Designing an antibody Fv against a phage NUDIX hydrolase

Our target is a NUDIX hydrolase from unclassified Caudoviricetes: MTKVAVAGVIVKDGRHVLLGKRIGGIIDGYYVLPGGKLEDEESLKECLIRETLEETHLELKNISTNIAYREPDIKGFRFLMIYFRADVVDADALVNSEPDKCEGWGWYDIHDLPSPCWDLDPIKQFYPSALIKKKAI

We start from this antibody Fv: VH: QVQLVQSGAEVKKPGASVKVSCKAFGYSFTDAPLHWVRQAPGQGLEWVGWIFPRYGDTRYAQKFQGRVTMTRDTSISTAYMELSRLRSDDTAVYYCARYEVVGKEYRASWGQGTMVTVSS VL: DIQMTQSPSSVSASVGDRVTIACQASQYVDDDLNWYQQRPGKAPQLLIYKASSLKSGVPSRFSGSGSGTDFTLTINSLQPEDFATYYCQQNYDKKLTFGGGTKLEIK

In silico complex, binder last:
């Protein structure tokens, strides 16, 4: 059975995307977008708003009408990941409400994204100039 | 570390309401969700819902929608759970619980429980 | 909603025995699975978080394993204080869903 999840490319200042470093599971240590599983009787946009509020306490505005998507298969479980782009009402309201799942949320320059980033491709679909930038040691 | 202290036992009649309190000690009350879980005599644990104290947003188990209200007073670091239209099968110990990660370690703090007895 | 099925519902065992308790989720829950011990008249106490991580202060005879939907709690060399009820609990969907419990009784 395919499960639907929704995530947000949430941006402040037209330049910084919200990412958090995942704790545990198959994507432990990856930077991810806020999001979660679609529940019964909610729309995709309602899911985005609810999950973002529950994980970060951020309110969204200007949620996009277009989407990006992925169809990952995780340990034999098939997912449909739906991505919206959105702006934030008040970026300073950010809180990490799930410290057992996320080390913390940060605002990252779209041209200097942290690595590894699990959601890089959806970010690039909304922001084709997005880059992971690393210095050699 | 976090300590959660709950209000005392309550005896109620069917149709009444009960309001249980949970006071947090030891660090910031507003920065993690607080859950309510109940346990009927001889039965397992049942999630009632959570409140996030900073903003007061809540989420309730479907079974309790329309009958439960969770609130908080951040000035005294206290959360409340009110259950209305009580029935005999609402007789249970009601716990508040809080989860956090400190460094790499997960912690769970539980209140001592509040016995609510509903009898005619 | 996600359902947690715990088996067996009760176990009779002797001090020194090895006991295994199973927990199955109705849907994928990654490693967002906790195990609790509850003694009579007491609040539950966390033993294991994230399926396999032992909480500080919990004896090493407790261990957890699994991911996705199938999880196991193992108690090696039971001690008198281990006779209690054990619960699994998921929070993958930000709801706390508990298994039905496993009562571990002295034989």
């Amino acid at each position: 059975m395919t499960k639907v999840a929704v995530a947000g490319v949430i941006v402040k200042d037209g330049r910084h995307v919200l990412l958090g470093k995942r704790i545990g599971g198959i994507i432990d240590g990856y930077y991810v977008l806020p999001g979660g599983k679609l529940e019964d009787e909610e729309s995709l946009k309602e899911c985005l708003i609810r999950e973002t509020l529950e994980e970060t306490h951020l309110e969204l505005k200007n949620i996009s009408t277009n989407i990006a998507y992925r169809e990952p298969d995780i340990k034999g479980f098939r997912f449909l990941m739906i991505y919206f782009r959105a702006d934030v009402v008040d970026a300073d309201a950010l809180v990490n409400s799930e410290p057992d799942k996320c080390e913390g949320w940060g605002w990252y320059d779209i041209h200097d994204l942290p690595s590894p980033c699990w959601d890089l491709d959806p970010i690039k679909q909304f922001y084709p100039s997005a880059l992971i930038k690393k210095k050699a040691i | 570390q976090v300590q959660l202290v709950q209000s005392g036992a309550e005896v109620k009649k069917p149709g009444a309401s009960v309001k249980v309190s949970c006071k947090a000690f030891g660090y910031s009350f507003t920065d993690a969700p607080l859950h309510w879980v109940r346990q009927a005599p001889g039965q397992g644990l049942e999630w009632v819902g959570w409140i996030f104290p900073r903003y007061g947003d809540t989420r309730y188990a479907q079974k309790f929608q329309g009958r439960v209200t969770m609130t908080r007073d951040t000035s005294i670091s206290t959360a409340y759970m009110e259950l209305s239209r009580l029935r005999s099968d609402d007789t249970a110990v009601y716990y508040c619980a809080r989860y956090e990660v400190v460094g790499k370690e997960y912690r769970a703090s539980w209140g001592q429980g509040t016995m609510v007895t509903v009898s005619s | 909603d996600i359902q947690m099925t715990q088996s067996p519902s009760s176990v009779s065992a002797s001090v020194g025995d090895r006991v295994t308790i199973a927990c199955q989720a109705s849907q994928y829950v990654d490693d967002d699975l906790n195990w609790y011990q509850q003694r009579p008249g007491k609040a539950p106490q966390l033993l294991i978080y994230k399926a396999s991580s032992l909480k500080s202060g919990v004896p090493s005879r407790f261990s957890g394993s699994g991911s996705g939907t199938d999880f196991t709690l193992t108690i090696n060399s039971l001690q008198p204080e281990d006779f209690a009820t054990y619960y699994c609990q998921q929070n993958y969907d930000k709801k706390l869903t508990f298994g039905g419990g496993t009562k571990l009784e002295i034989k």

The site is mostly loops. One target loop runs from V95 to K101 and includes the acidic E98 and D100, while another carries G24, G25 and I26, just after R22. The target also offers a helix bearing E54 and E55, and a hydrophobic patch of I74, F77 and F79.

Every structure and change in binding here is a prediction, not a measurement. Numbering is sequential along each chain, and binder residues are marked heavy or light. We compare each variant with the parent, the best design so far.

1. We begin with heavy F52H, which is predicted to leave binding about the same. This CDR-H2 ring becomes smaller and more polar, but neither version has a reliable placement on the target, so we have no contacts to interpret. The starting design remains the parent.

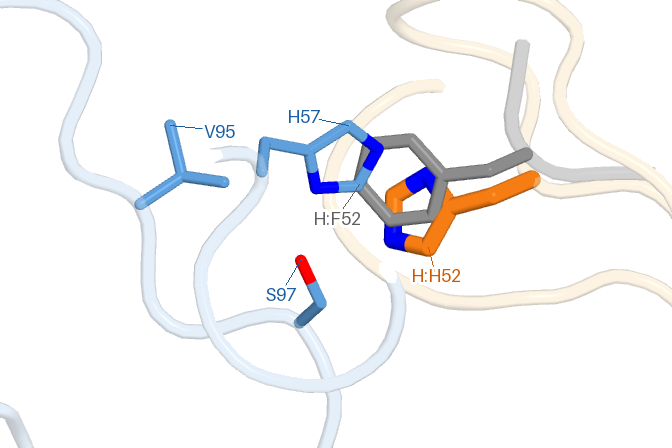
Heavy F52H is shown with target H57, V95 and S97, with the old side chain gray, the new one orange and the target residues blue. In every panel, a dashed line is a polar contact in that particular model; the discussion ignores those that don't recur across predictions.

2. Light Y28M is predicted to diminish binding. A flexible side chain replaces an aromatic one in CDR-L1. The ring may matter, but with both placements uncertain, that is only a guess. We keep the tyrosine.

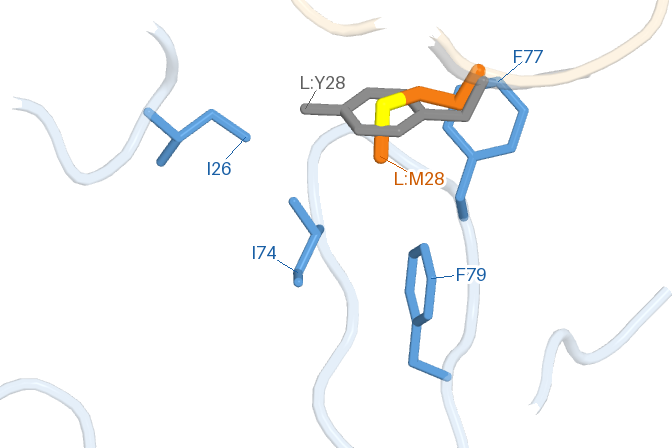
Light Y28M is shown with target I26, I74, F77 and F79.

3. The variant heavy W50D + F52Q is expected to be a weaker binder. CDR-H2 trades aromatic side chains for polar ones, which could remove useful packing surface. The binding geometry is still unresolved, and we cannot separate the replacements. Both are dropped.

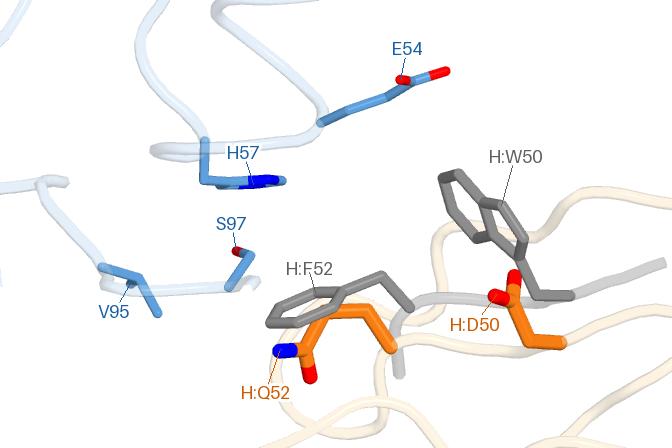
Heavy W50D + F52Q appears with target E54, H57, V95 and S97.

4. Heavy V101T + light K94A is predicted to weaken binding. CDR-H3 gains a hydroxyl in place of a methyl, and CDR-L3 loses a positive charge. No dependable contacts tell us which matters, and the parent stands.

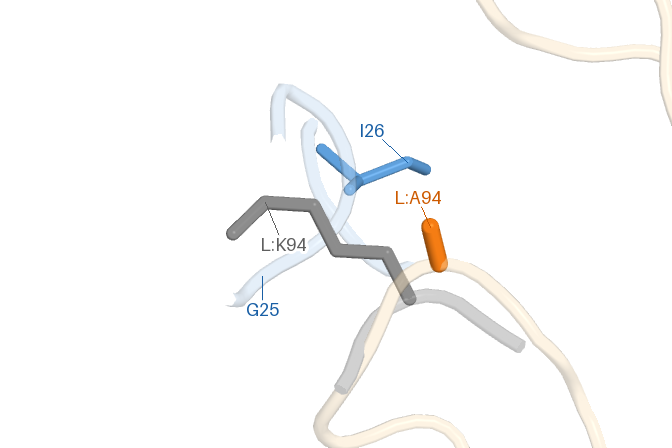
Light K94A is drawn with target G25 and I26, with the old binder laid onto the new pose.

5. Light D31Q is predicted to boost binding. The Fv now takes a well-defined position, with light Q31 of CDR-L1 resting against target G25. A neutral amide may suit this glycine loop better than a carboxylate, though we cannot see what the aspartate was doing. This variant becomes the parent.

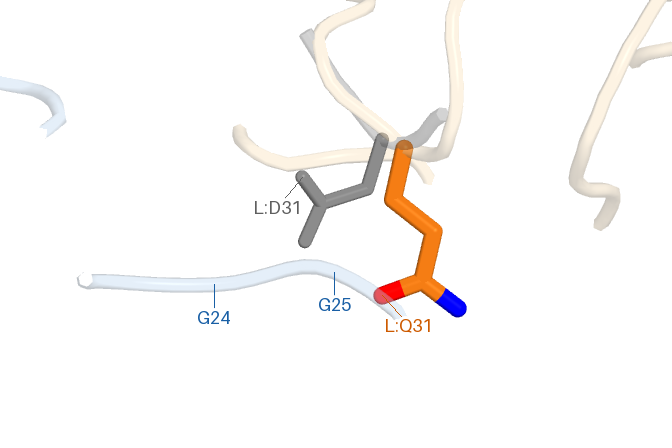
Light D31Q is shown with target G24 and G25.

6. With heavy R59K, we expect a weaker binder. The CDR-H2 arginine forms salt bridges with target E39 and E54, despite lying near the positive target R50. Lysine avoids that neighbour but keeps only E54. Elsewhere, light K94 gains a bridge to target E54, and light Q27 exchanges contact with target K3 for a hydrogen bond to target K37. Arginine's broad charged head probably spans the glutamates better, and it stays.

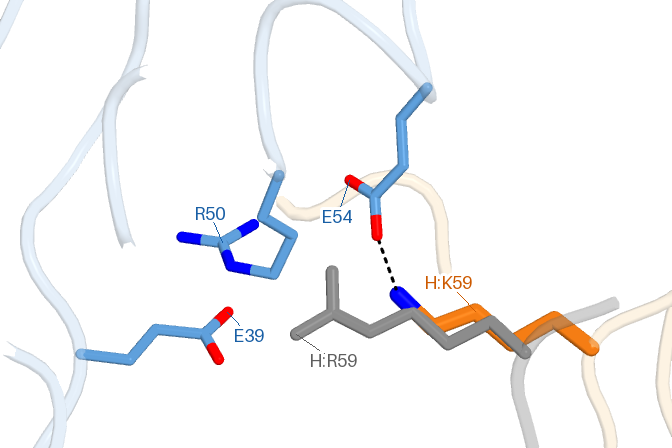
Heavy R59K appears with target E39, R50 and E54.

7. Light D93P is predicted to diminish binding sharply. The CDR-L3 aspartate only grazes target K37 and K101, yet with proline the Fv has no reliable placement. Such faint contacts hardly explain the loss, so proline may be distorting the loop. We discard it.

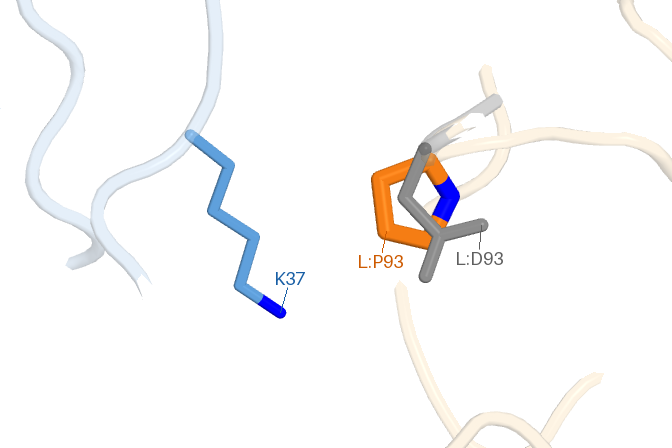
Light D93P is shown with target K37.

8. Heavy R54Y + light K94H is expected to be a far weaker binder. In the parent, heavy R54 merely brushes target V95, whereas light K94 forms salt bridges with target E51, E55 and E98. The variant's position is uncertain. A shorter, mostly neutral histidine plausibly suits that acidic cluster poorly, but the tyrosine could also contribute. Neither is kept.

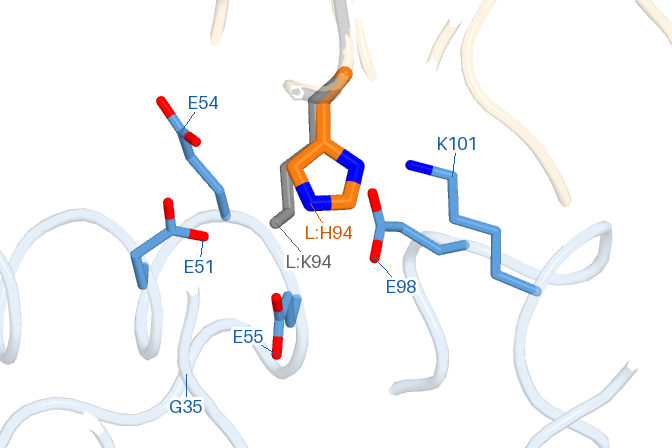
Light K94H is drawn with target E51, E54, E55 and E98, with the variant laid onto the parent's pose.

9. Heavy Y99F + light N91K is predicted to strengthen binding. Heavy 99, in CDR-H3, lies against target D100 with or without its hydroxyl. Light 91, in CDR-L3, turns a hydrogen bond with that aspartate into a salt bridge and keeps its backbone hydrogen bond to target K101, although their positive charges are now close. Light D32 shifts its salt bridge from target R22 to K101, and light K94 loses its bridge to target E98. Pairing with target D100 is a plausible source of the gain, but the replacements arrive together. Both go forward.

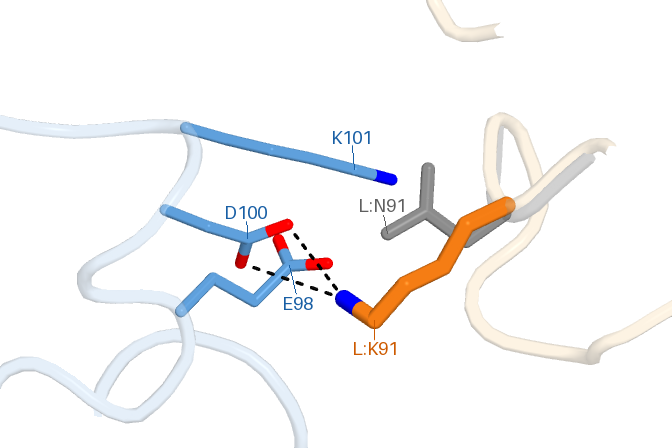
Light N91K is shown with target E98, D100 and K101.

10. Heavy F52L + light Y28F is expected to be a stronger binder. The leucine stays against target S97, while it and heavy Y55 lose touch with target V95. Light F28 retains the tyrosine's contacts with target I74, F77 and F79 and adds target I26. A fully nonpolar ring may suit that patch, though either replacement could be responsible. This is our new parent.

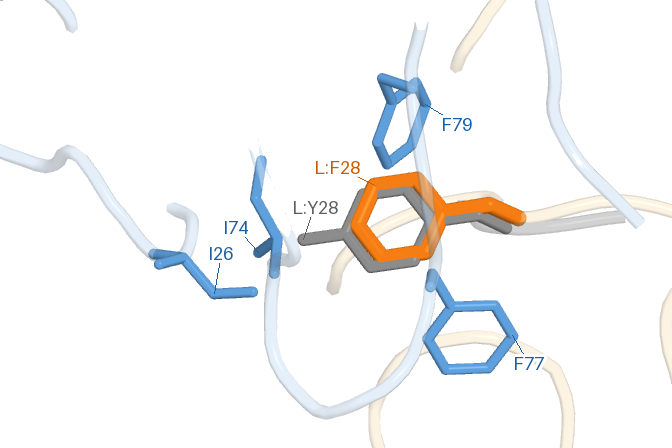
Light Y28F appears with target I26, I74, F77 and F79.

11. Heavy L52K + D57N is predicted to weaken binding. The lysine gives up packing against target S97 for a salt bridge with target E98 and a hydrogen bond to the backbone of target E54. Meanwhile, heavy 57 loses its hydrogen bond to target H57, and heavy Y55 loses its own to the backbone of target A93. These CDR-H2 losses seem to outweigh the new charge pairing, so we stay with the parent.

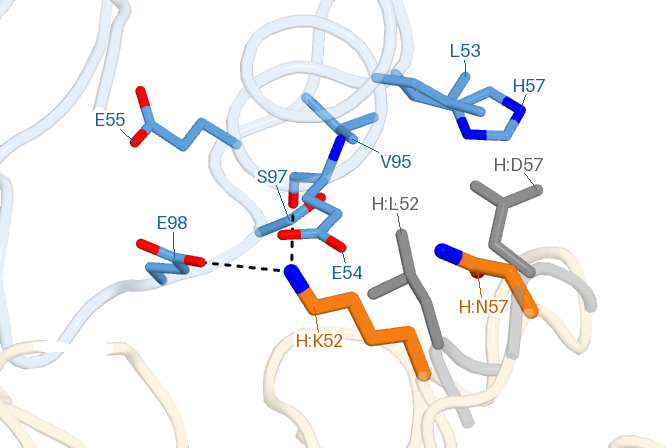
Heavy L52K + D57N is shown with target E54, H57, S97 and E98.

12. Light D30Q is predicted to diminish binding greatly. The CDR-L1 aspartate nestles against target G25 and I26 and hydrogen-bonds to the latter's backbone. With glutamine, the complex is no longer well defined. The fit probably depends on a short, charged acceptor, and we keep it.

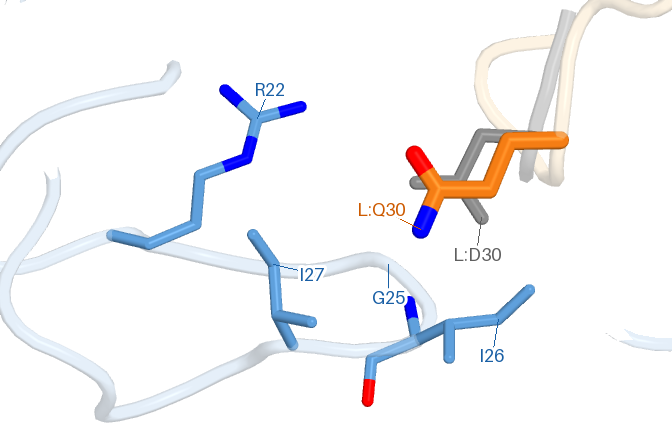
Light D30Q is drawn with target R22, G25 and I26, with the variant laid onto the parent's pose.

13. For light F28W, predicted binding is essentially unchanged. Both side chains lie against target I26, I74, F77 and F79. The patch apparently accepts the larger ring without rewarding it, and phenylalanine stays.

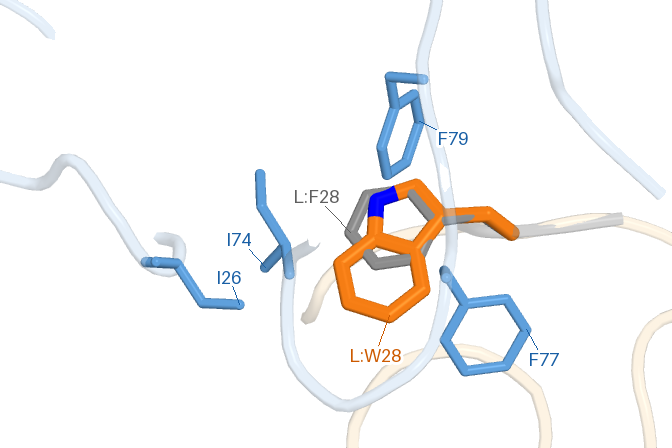
Light F28W appears with target I26, I74, F77 and F79.

14. Heavy R54K is predicted to boost binding. Either CDR-H2 side chain leans on target V95. Heavy Y55 regains contact with that valine and light K91 eases away from the like charge of target K101, but heavy L52 leaves target S97. The direct contacts don't explain the gain, which may come from these neighbouring adjustments. The lysine joins the parent.

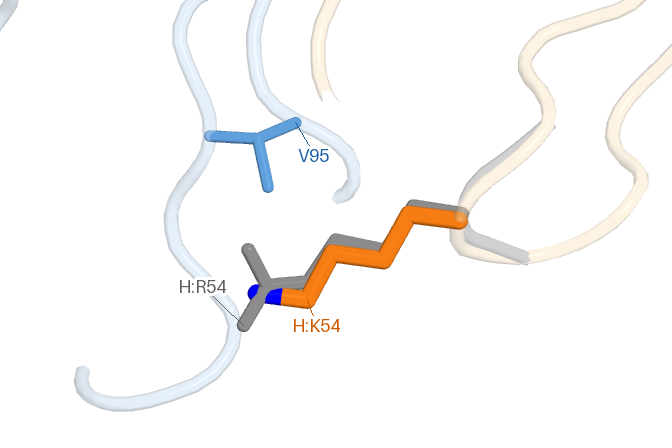
Heavy R54K is shown with target V95.

15. Light K50P + K91N is expected to be a weaker binder. Light K50, in CDR-L2, hydrogen-bonds to the backbone of target D100, while proline makes no lasting contact. Light 91 reverts from a salt bridge to a hydrogen bond with the same aspartate. A looser hold on target D100 is the likely cause, though we cannot apportion it. Both lysines remain.

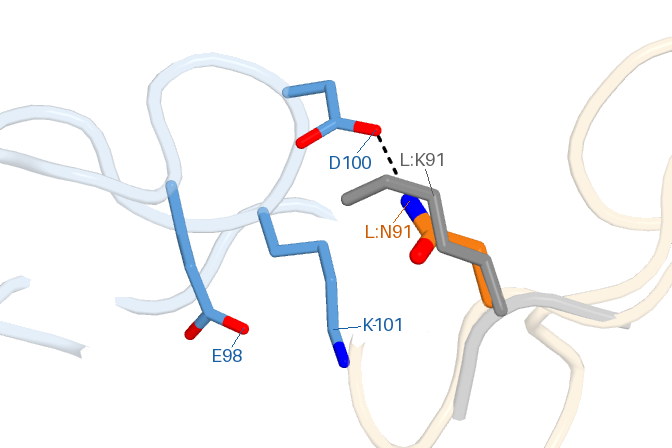
Light K91N appears with target E98, D100 and K101.

16. Heavy P33A is predicted to strengthen binding. The CDR-H1 proline simply rests against target S97, whereas alanine makes a backbone-to-backbone hydrogen bond with it, probably using the amide hydrogen that proline lacks. Heavy L52 also returns to target S97, and light K91 adds a salt bridge with target E98. These gains appear to outweigh light F28 leaving target I26 and light D32 losing its bridge to target K101. We keep the alanine.

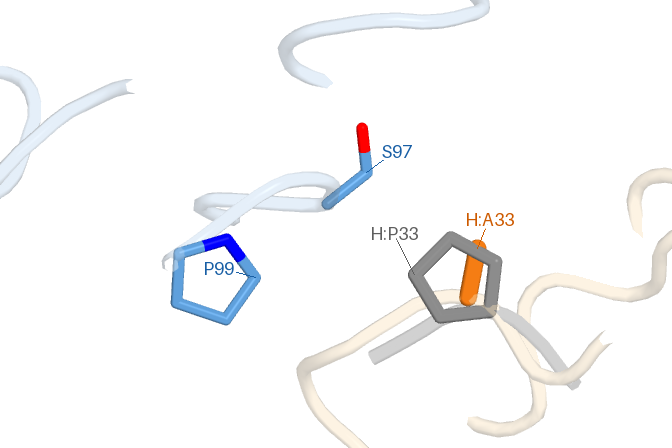
Heavy P33A is shown with target S97 and P99.

Our best design therefore carries heavy P33A + F52L + R54K + Y99F and light Y28F + D31Q + N91K. It has a well-defined modelled interface and is expected to be a far stronger binder than the starting Fv.

Here is its sequence: VH: QVQLVQSGAEVKKPGASVKVSCKAFGYSFTDAALHWVRQAPGQGLEWVGWILPKYGDTRYAQKFQGRVTMTRDTSISTAYMELSRLRSDDTAVYYCARFEVVGKEYRASWGQGTMVTVSS VL: DIQMTQSPSSVSASVGDRVTIACQASQFVDQDLNWYQQRPGKAPQLLIYKASSLKSGVPSRFSGSGSGTDFTLTINSLQPEDFATYYCQQKYDKKLTFGGGTKLEIK

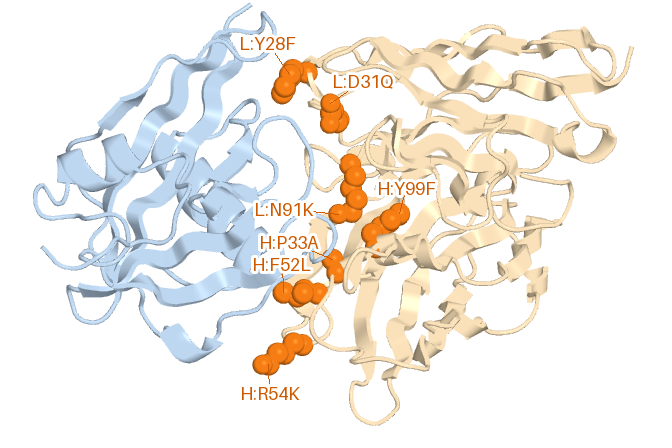
The whole final complex is shown with the target pale blue, the binder pale orange and the side chains that differ from the start as orange spheres.

So what does this target want? Around target E98 and D100, the predictions favor lysines at light 50 and 91, with heavy F99, V101 and Y106 packed against the aspartate. They favor alanine at heavy 33, where the backbone can pair with target S97. In CDR-H2, they prefer arginine at heavy 59, spanning target E39 and E54, but lysine at heavy 54, while heavy Y55 and D57 supply hydrogen bonds. In CDR-L1, they favor an aromatic ring at light 28 for the hydrophobic patch, aspartates at light 30 and 32 facing target R22, and neutral glutamine at light 31.

The predictions argue most strongly against proline at light 93, glutamine at light 30, and heavy R54Y + light K94H. Less certainly, since the evidence comes from paired replacements, they discourage removing the charge at light 94 or making heavy 50 and 52 polar together.